Testing side chains on a nanobody against an archaeal Lrp/AsnC family regulator

The target is an Lrp/AsnC family transcriptional regulator from Archaea, possibly a single domain of it.

Target: MAQAYVLMNTKLGCEKDVENALKEIPEVKMTWLLYGVYDIIALVEARNEDILKNVIHEQIRKLEKVNTTITNLII

Starting nanobody: EVQLVESGGGTVQPGGSLRLSCEVSGTDARILVRGWDRQAPGKQRELVATIFGNGSKYYADSVKGRFAISRDKDKNTVYLEMNNLKPEDTAVYYCDVLYIPRGGDDPRLSWGQGTQVTVSS

Folding the sequences together gives this model.
Amino acid sequence: MAQAYVLMNTKLGCEKDVENALKEIPEVKMTWLLYGVYDIIALVEARNEDILKNVIHEQIRKLEKVNTTITNLII
Amino acid sequence: EVQLVESGGGTVQPGGSLRLSCEVSGTDARILVRGWDRQAPGKQRELVATIFGNGSKYYADSVKGRFAISRDKDKNTVYLEMNNLKPEDTAVYYCDVLYIPRGGDDPRLSWGQGTQVTVSS
Repeated sequence: MAQAYVLMNTKLGCEKDVENALKEIPEVKMTWLLYGVYDIIALVEARNEDILKNVIHEQIRKLEKVNTTITNLII
Repeated sequence: EVQLVESGGGTVQPGGSLRLSCEVSGTDARILVRGWDRQAPGKQRELVATIFGNGSKYYADSVKGRFAISRDKDKNTVYLEMNNLKPEDTAVYYCDVLYIPRGGDDPRLSWGQGTQVTVSS
């Protein structure tokens, strides 16, 4: 398994919409709405690093109301 | 800079229990996530348990129901209670934190030197 924490900012007022969209992605295991520089953190887990990176780049970053993401790979 | 010191490792028989502790110290930093990962000889490092700032907890399937993560906010300490230990739990266990350094820029994942856990008959 490969895991990462993904921090992101959303369009103003869209934090809950993005969190709901994240929860529809099977590889997204946990989400948390933050107060501060970042709006959301997600724990993302996939079978391997290639799948993990694909989910982050092709699904999470492509969510309409996500402005920026920063990924911290655990492994 | 955040500094992490793991302790509580040791050798136990199968079915035994251990409690790992991680003291987190350093300069001003906002810690978002605290966790434990492990690495067995010849294997990839794997996430064991994590606790988010809102109290949400995650466990790997291999330890679910046997391990419990917690924290003591007053002591800035993270714990891992390990019960019903098995030979496959033998590994070096690392405490890790995801934090935002003073200055508010990029988040950083840091871990300590690790503590050895050995489960043998």

Every structure and binding outcome below is computed from modelled complexes of the two proteins; nothing here has been measured.

Does N54W/D106L bind the target more firmly than the starting design? Yes, much more firmly, by prediction, so it becomes the reference. Asn54, in the second binding loop (CDR2), packs on the target's Trp32, yet Trp54 settles on nothing steadily. In the third loop (CDR3), Asp106 and its successor Leu106 both only graze the target's Tyr38 and Ile70. Nearby, the binder's Ser56 gains a hydrogen bond to Trp32. Swapping a charge for a nonpolar side chain beside Ile70 may help, but the pair can't be separated.

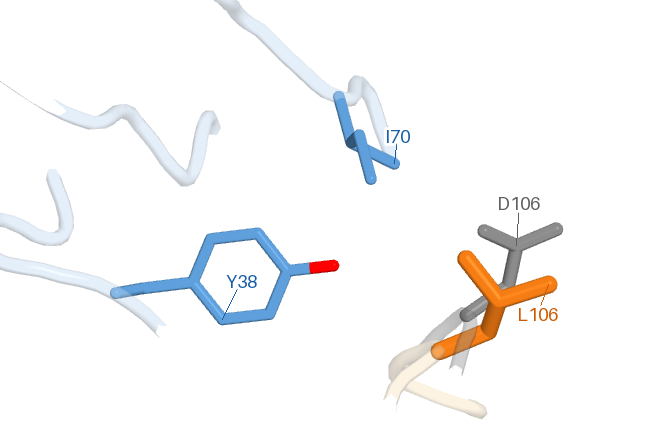
Close-up of D106L, with the old side chain in gray, the new one in orange and the target's Tyr38 and Ile70 in blue. These views use one predicted model apiece and draw its polar contacts as dashes; the text follows the consensus of the predictions, so the two can differ.

Is V33Y/R108Y likely to strengthen binding? No, it is predicted to weaken it considerably, and the reference stays. Val33, in the first loop (CDR1), packs on the target's Tyr5; Tyr33 keeps that and adds Ile41. Arg108, in CDR3, has only a faint touch on Asn72, and Tyr108 has no steady contact. Meanwhile Ser56 loses its hydrogen bond to Trp32. Perhaps the bulkier Tyr33 disturbs its neighbours, though either replacement could be responsible.

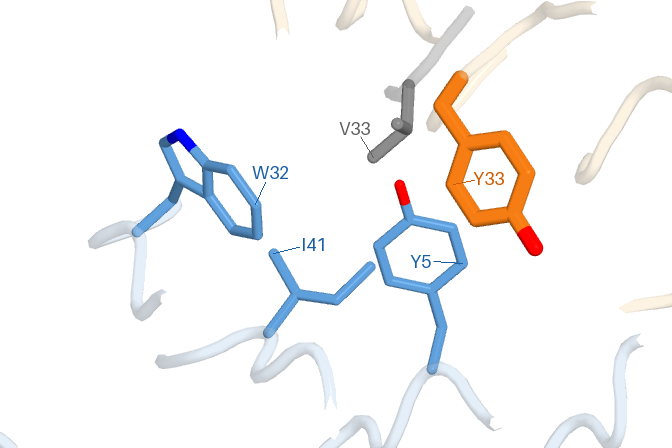
Close-up of V33Y with the target's Tyr5, Trp32 and Ile41.

Does S56G/L106F compromise recognition of the target? Yes, recognition is predicted to be poorer, so the reference is unchanged. Ser56 in CDR2 hydrogen-bonds to the target's Trp32, while Gly56 merely brushes it. In CDR3, Phe106 packs on Ile70, where Leu106 made only light contact. Glycine has no side chain to offer a hydrogen bond, which may outweigh the extra packing at 106.

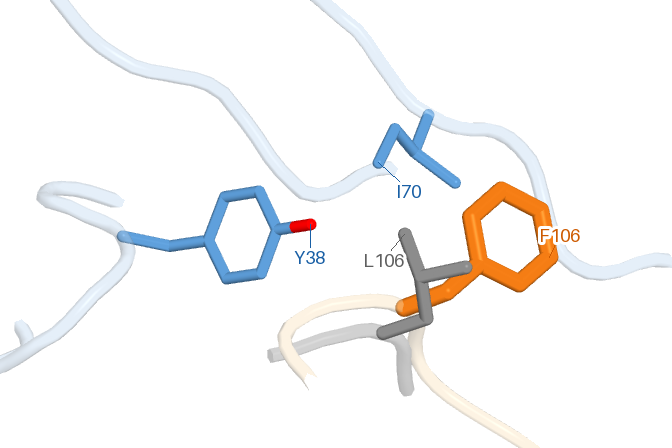
Close-up of L106F with the target's Tyr38 and Ile70.

If P107N were adopted, would it be worth keeping for binding purposes? No, binding is predicted to decline sharply, and the reference holds. Pro107 lies in CDR3 against the target's Leu7, Tyr38 and Ile70. With Asn107 the model no longer places the binder reliably, so there are no new contacts to read. Being the only replacement, it carries the whole effect: a polar side chain probably suits this largely nonpolar patch poorly.

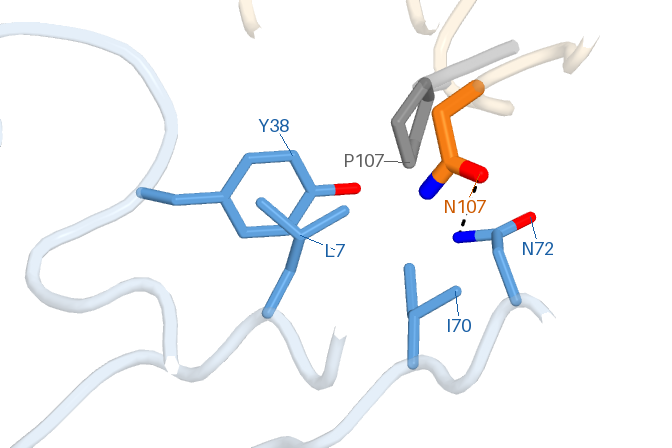
Close-up of P107N with the target's Leu7, Tyr38, Ile70 and Asn72.

Is binding lost with R30Y/Y58V/D105N? Yes, a large decline is predicted, and the reference remains. Arg30 in CDR1 only skims the target's Val37. Tyr58 in CDR2 does more, packing on Lys29, Met30 and Leu43 and hydrogen-bonding to Glu45. Asp105 in CDR3 packs on Val37, and its backbone hydrogen-bonds to Tyr38. The variant's placement is too uncertain to show what replaces these contacts. Val58 can't form a side-chain hydrogen bond, a plausible part of the loss, but the three replacements arrive together.

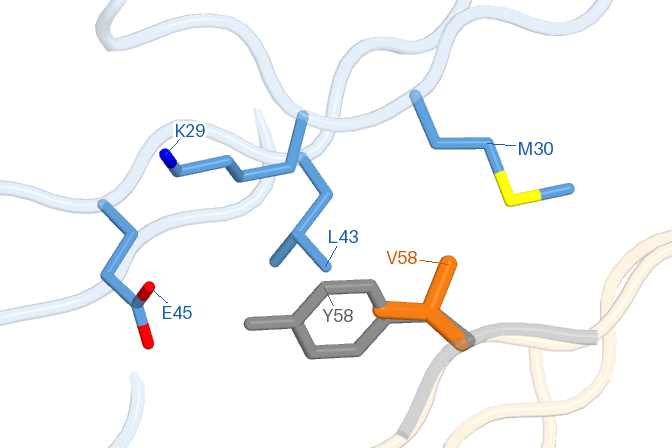
Close-up of Y58V with the target's Lys29, Met30, Leu43 and Glu45.

Where does the S56G/L98F/L106R variant land relative to the reference? Well below it, according to the prediction, so it is set aside. Gly56 again gives up the hydrogen bond to the target's Trp32. In CDR3, Phe98 keeps Leu98's packing on Tyr5, Ile41 and Asn72 and adds Leu7, while Arg106 loses even the light touch on Tyr38 and Ile70. A charged side chain is likely a poor match for Ile70, though no single replacement can be blamed.

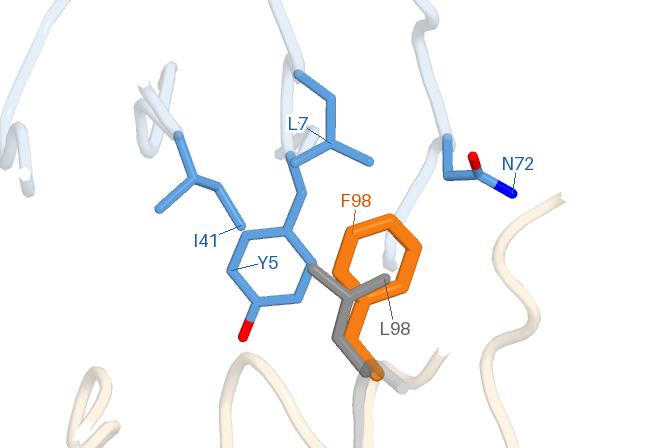
Close-up of L98F with the target's Tyr5, Leu7, Ile41 and Asn72.

Does Y58W leave the target bound more firmly than the reference does? Yes, binding is predicted to be firmer, and Y58W joins the reference. Tyr58 packs on the target's Lys29, Met30 and Leu43 and hydrogen-bonds to Glu45. Trp58 gives up that hydrogen bond and the Lys29 contact but packs on Met30, Leu43 and Glu45. This replacement stands alone, so the gain is its own, perhaps because tryptophan offers a larger aromatic surface.

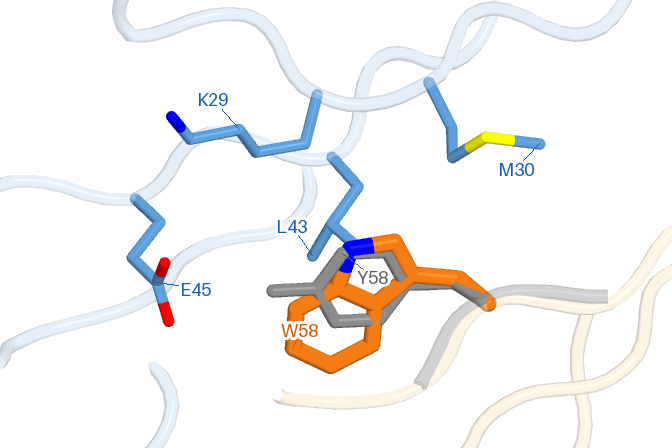
Close-up of Y58W with the target's Lys29, Met30, Leu43 and Glu45.

Is V33L/K57A/D96N likely to strengthen binding? Yes, a further improvement is predicted, and all three replacements are carried forward. Leu33 keeps Val33's packing on the target's Tyr5 and Trp32 and adds Ile41. In CDR2, Ala57 grazes Met30 just as Lys57 does; in CDR3, Asn96 grazes Tyr5 just as Asp96 does. The framework's Arg45 also gains a hydrogen bond to the backbone of Ile75. Leucine's longer nonpolar side chain is a reasonable explanation, but not an isolated one.

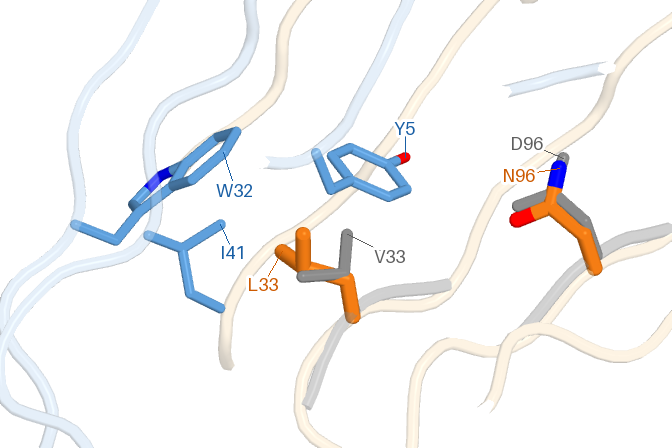
Close-up of V33L and D96N with the target's Tyr5, Trp32 and Ile41.

Does T50F/F52Y/W58Y compromise recognition of the target? Yes, severely, by prediction, and the reference is kept. All three sit in CDR2. Thr50 hydrogen-bonds to the target's Tyr5 and packs on Tyr5 and Trp32; Phe50 retains only Trp32. Tyr52 keeps Phe52's contact with Leu34 but not with Trp32. Tyr58 now packs on Trp32 instead of Lys29, Met30 and Leu43. Phenylalanine can't replace threonine's side-chain hydrogen bond, which may be one cause among several.

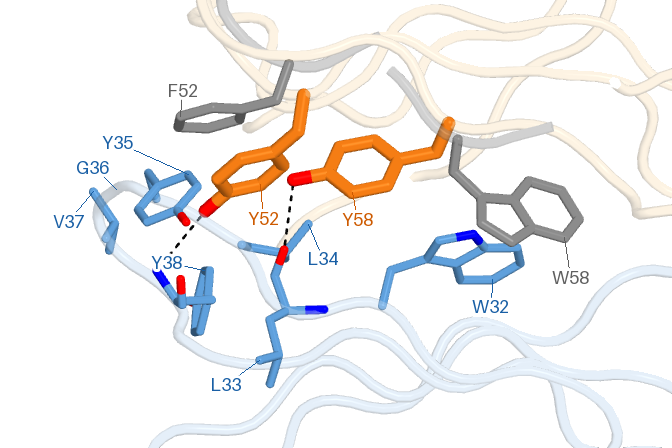
Close-up of W58Y and F52Y, the old binder laid onto the new pose, with the target's Trp32 through Leu34 and Tyr35 through Tyr38.

If L32T/F52Y/L106V were adopted, would it be worth keeping for binding purposes? No, binding is predicted to fall far, and the reference stands. Leu32 in CDR1 packs on the target's Ile41; Thr32 has no steady contact. Phe52 packs on Trp32 and Leu34, while Tyr52 barely reaches Leu73. Val106 gains packing on Trp32, but the whole binder shifts and Arg45 lets go of Ile75. Threonine is smaller and more polar than leucine, perhaps a poorer partner for Ile41, though the shift blurs individual effects.

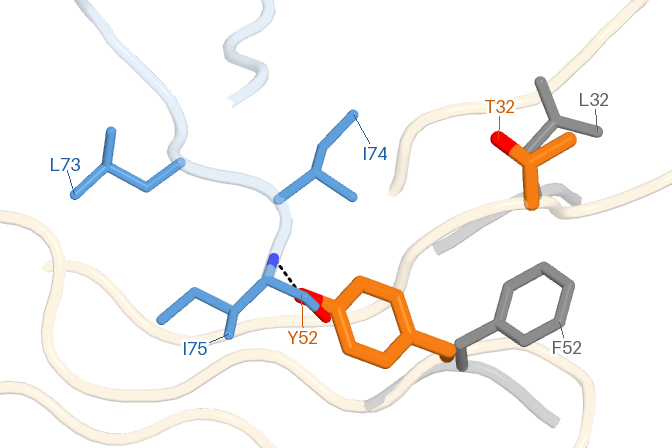
Close-up of F52Y and L32T, the old binder laid onto the new pose, with the target's Leu73, Ile74 and Ile75.

Is binding lost with L33I/I100N? Yes, a decline is predicted, and the reference is retained. Ile33 keeps Leu33's packing on the target's Tyr5 and Trp32 but drops Ile41. In CDR3, Ile100 packs on Tyr38, whereas Asn100 finds no steady contact. Polar asparagine probably gives up nonpolar packing there, but the change at 33 may contribute too.

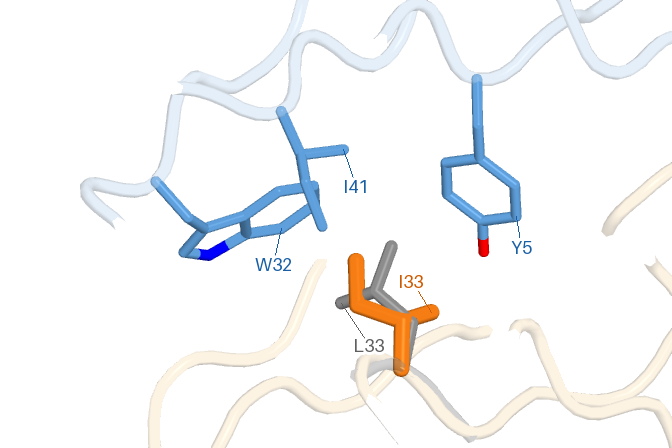
Close-up of L33I with the target's Tyr5, Trp32 and Ile41.

Where does the T50F/F52W variant land relative to the reference? Far below it, by prediction, so nothing changes. Phe50 still packs on the target's Tyr5 and Trp32 and adds Leu43, but Thr50's hydrogen bond to Tyr5 is gone. Trp52 keeps Trp32 and loses Leu34. Elsewhere, Ser56 drops its hydrogen bond to Trp32. Added aromatic bulk seemingly doesn't compensate for lost polar contacts, although the pair isn't separated.

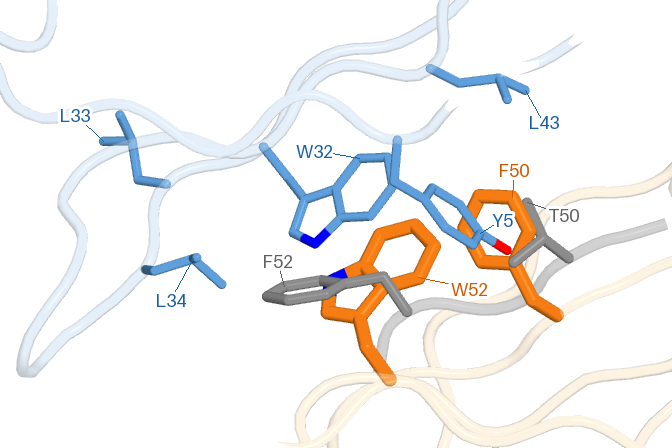
Close-up of T50F and F52W with the target's Tyr5, Trp32, Leu33, Leu34 and Leu43.

Does L33G/L106I hold the target more firmly than the reference does? No, less firmly, the prediction says, and the reference stays put. Leu33 packs on the target's Tyr5, Trp32 and Ile41; Gly33 has no steady contact. Ile106 also loses Leu106's faint touch on Tyr38 and Ile70. Phe52 picks up Tyr5 and Ile41, which evidently isn't enough. Removing the side chain at 33 is the likelier cause, since it had more contact to lose.

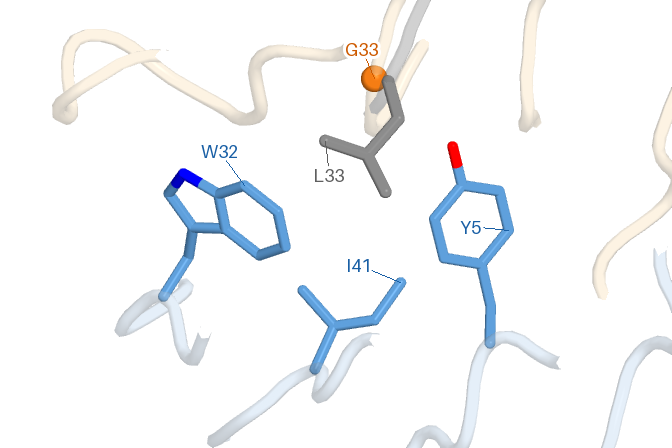
Close-up of L33G with the target's Tyr5, Trp32 and Ile41.

Is L33N/F52Y/S56A likely to strengthen binding? No, it is predicted to weaken it greatly, leaving the reference in place. Leu33 packs on the target's Tyr5, Trp32 and Ile41, Phe52 on Trp32 and Leu34, and Ser56 hydrogen-bonds to Trp32. The variant's modelled placement is too unsure to say what survives. Polar Asn33 is probably ill suited to this nonpolar setting, but the set can't be untangled.

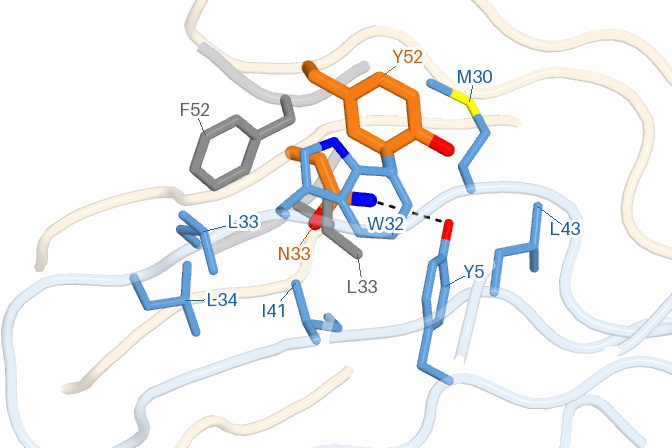
Close-up of F52Y and L33N with the target's Tyr5, Met30, Trp32, Leu33, Leu34, Ile41 and Leu43.

Does F52D/L106T compromise recognition of the target? No, recognition is predicted to improve, and both replacements enter the reference. Asp52 still packs on the target's Trp32 but leaves Leu34, and Thr106 brushes only Tyr38. Around them, the framework's Gln44 gains a hydrogen bond to the backbone of Met1, Trp58 adds packing on Trp32, and Ser56 now bonds to Trp32 through its own backbone. Arg45 loses its hydrogen bond to Ile75. These mixed changes don't fully explain the gain.

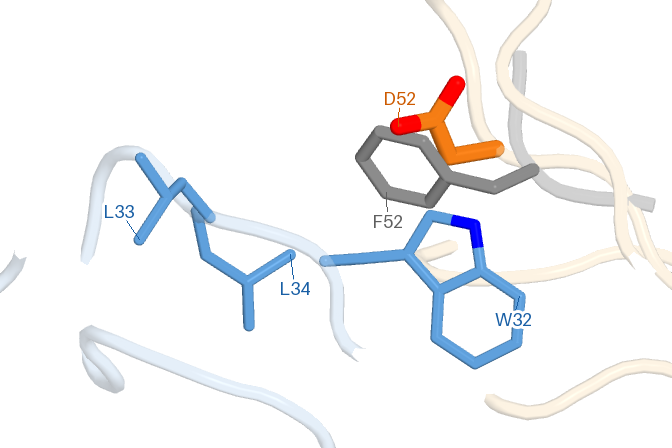
Close-up of F52D with the target's Trp32, Leu33 and Leu34.

If R30N/W54G/T106L were adopted, would it be worth keeping for binding purposes? Not especially; predicted binding barely changes, and the reference is kept. Arg30 only skims the target's Val37, and Asn30 makes no steady contact. Neither Trp54 nor Gly54 has one. Leu106 restores the light touch on Ile70 beside that on Tyr38. With so little contact at stake, a flat result is unsurprising, though small opposing effects could cancel.

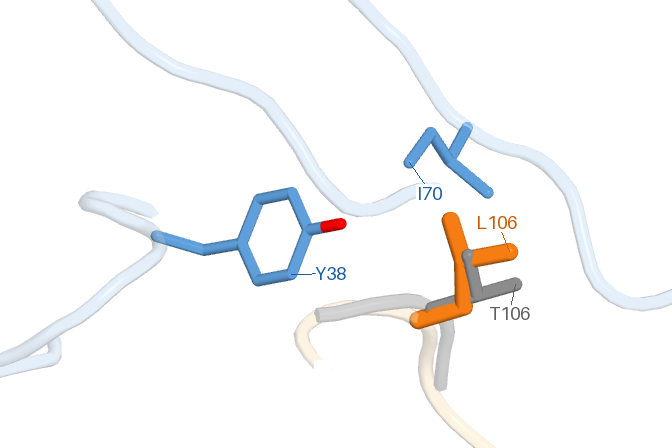
Close-up of T106L with the target's Tyr38 and Ile70.

Is binding lost with L33V/I100F/D105G? Yes, a steep decline is predicted, and the reference survives. Val33 keeps the target's Tyr5 but loses Trp32 and Ile41. Phe100 holds Tyr38 without Ile100's contact with Val37, and Gly105 lacks the backbone hydrogen bond that Asp105 makes to Tyr38. Valine's shorter side chain may account for part of this, but the shares remain unknown.

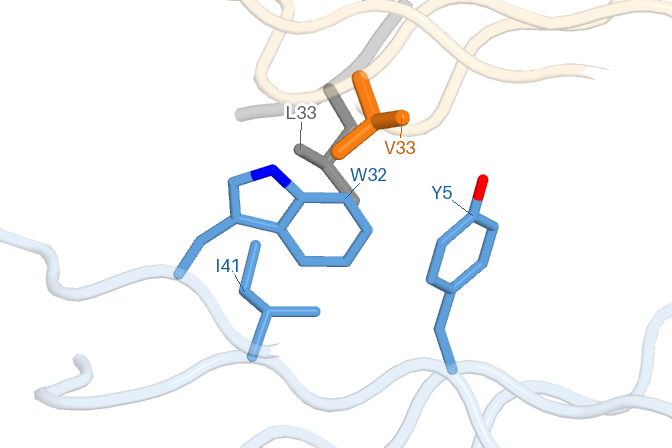
Close-up of L33V with the target's Tyr5, Trp32 and Ile41.

The best design overall is therefore the F52D/L106T variant, with the earlier gains beneath it. It is predicted to bind far better than the starting nanobody.

Final nanobody: EVQLVESGGGTVQPGGSLRLSCEVSGTDARILLRGWDRQAPGKQRELVATIDGWGSAWYADSVKGRFAISRDKDKNTVYLEMNNLKPEDTAVYYCNVLYIPRGGDTPRLSWGQGTQVTVSS

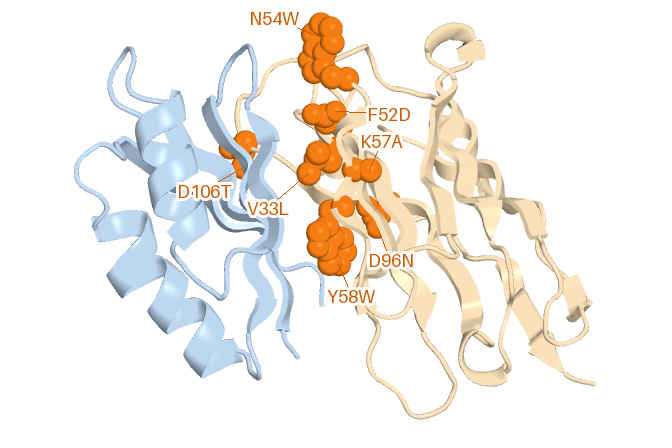
The whole final complex, target in pale blue and binder in pale orange, with the side chains that differ from the start as orange spheres.

What does this target want from a binder? The predictions favor a nonpolar core with a few well-placed hydrogen bonds. The clearest lessons come from replacements tested alone: keep Pro107 against Leu7, Tyr38 and Ile70, and put a large aromatic at 58, with tryptophan ahead of tyrosine. Leucine looks best at 33, facing Tyr5, Trp32 and Ile41; tyrosine, isoleucine, glycine, asparagine and a return to valine all appear in weaker variants, though always with company. Leu32, Leu98 and Ile100 likewise seem worth keeping as nonpolar contacts. Thr50 and Ser56 are best left small and polar, near Tyr5 and Trp32, and Asp105 is best left alone for its backbone bond to Tyr38. At 52, aspartate appears in the best design, while tyrosine and tryptophan appear only in weaker ones; the reason is unsettled. Position 106 touches the target lightly: leucine and threonine both look acceptable, while arginine, phenylalanine, valine and isoleucine occur only in declining sets. Trp54 has no steady contact, so its value is doubtful. Above all, avoid polar intrusions into the nonpolar patches, and don't assume that more aromatic bulk means better binding.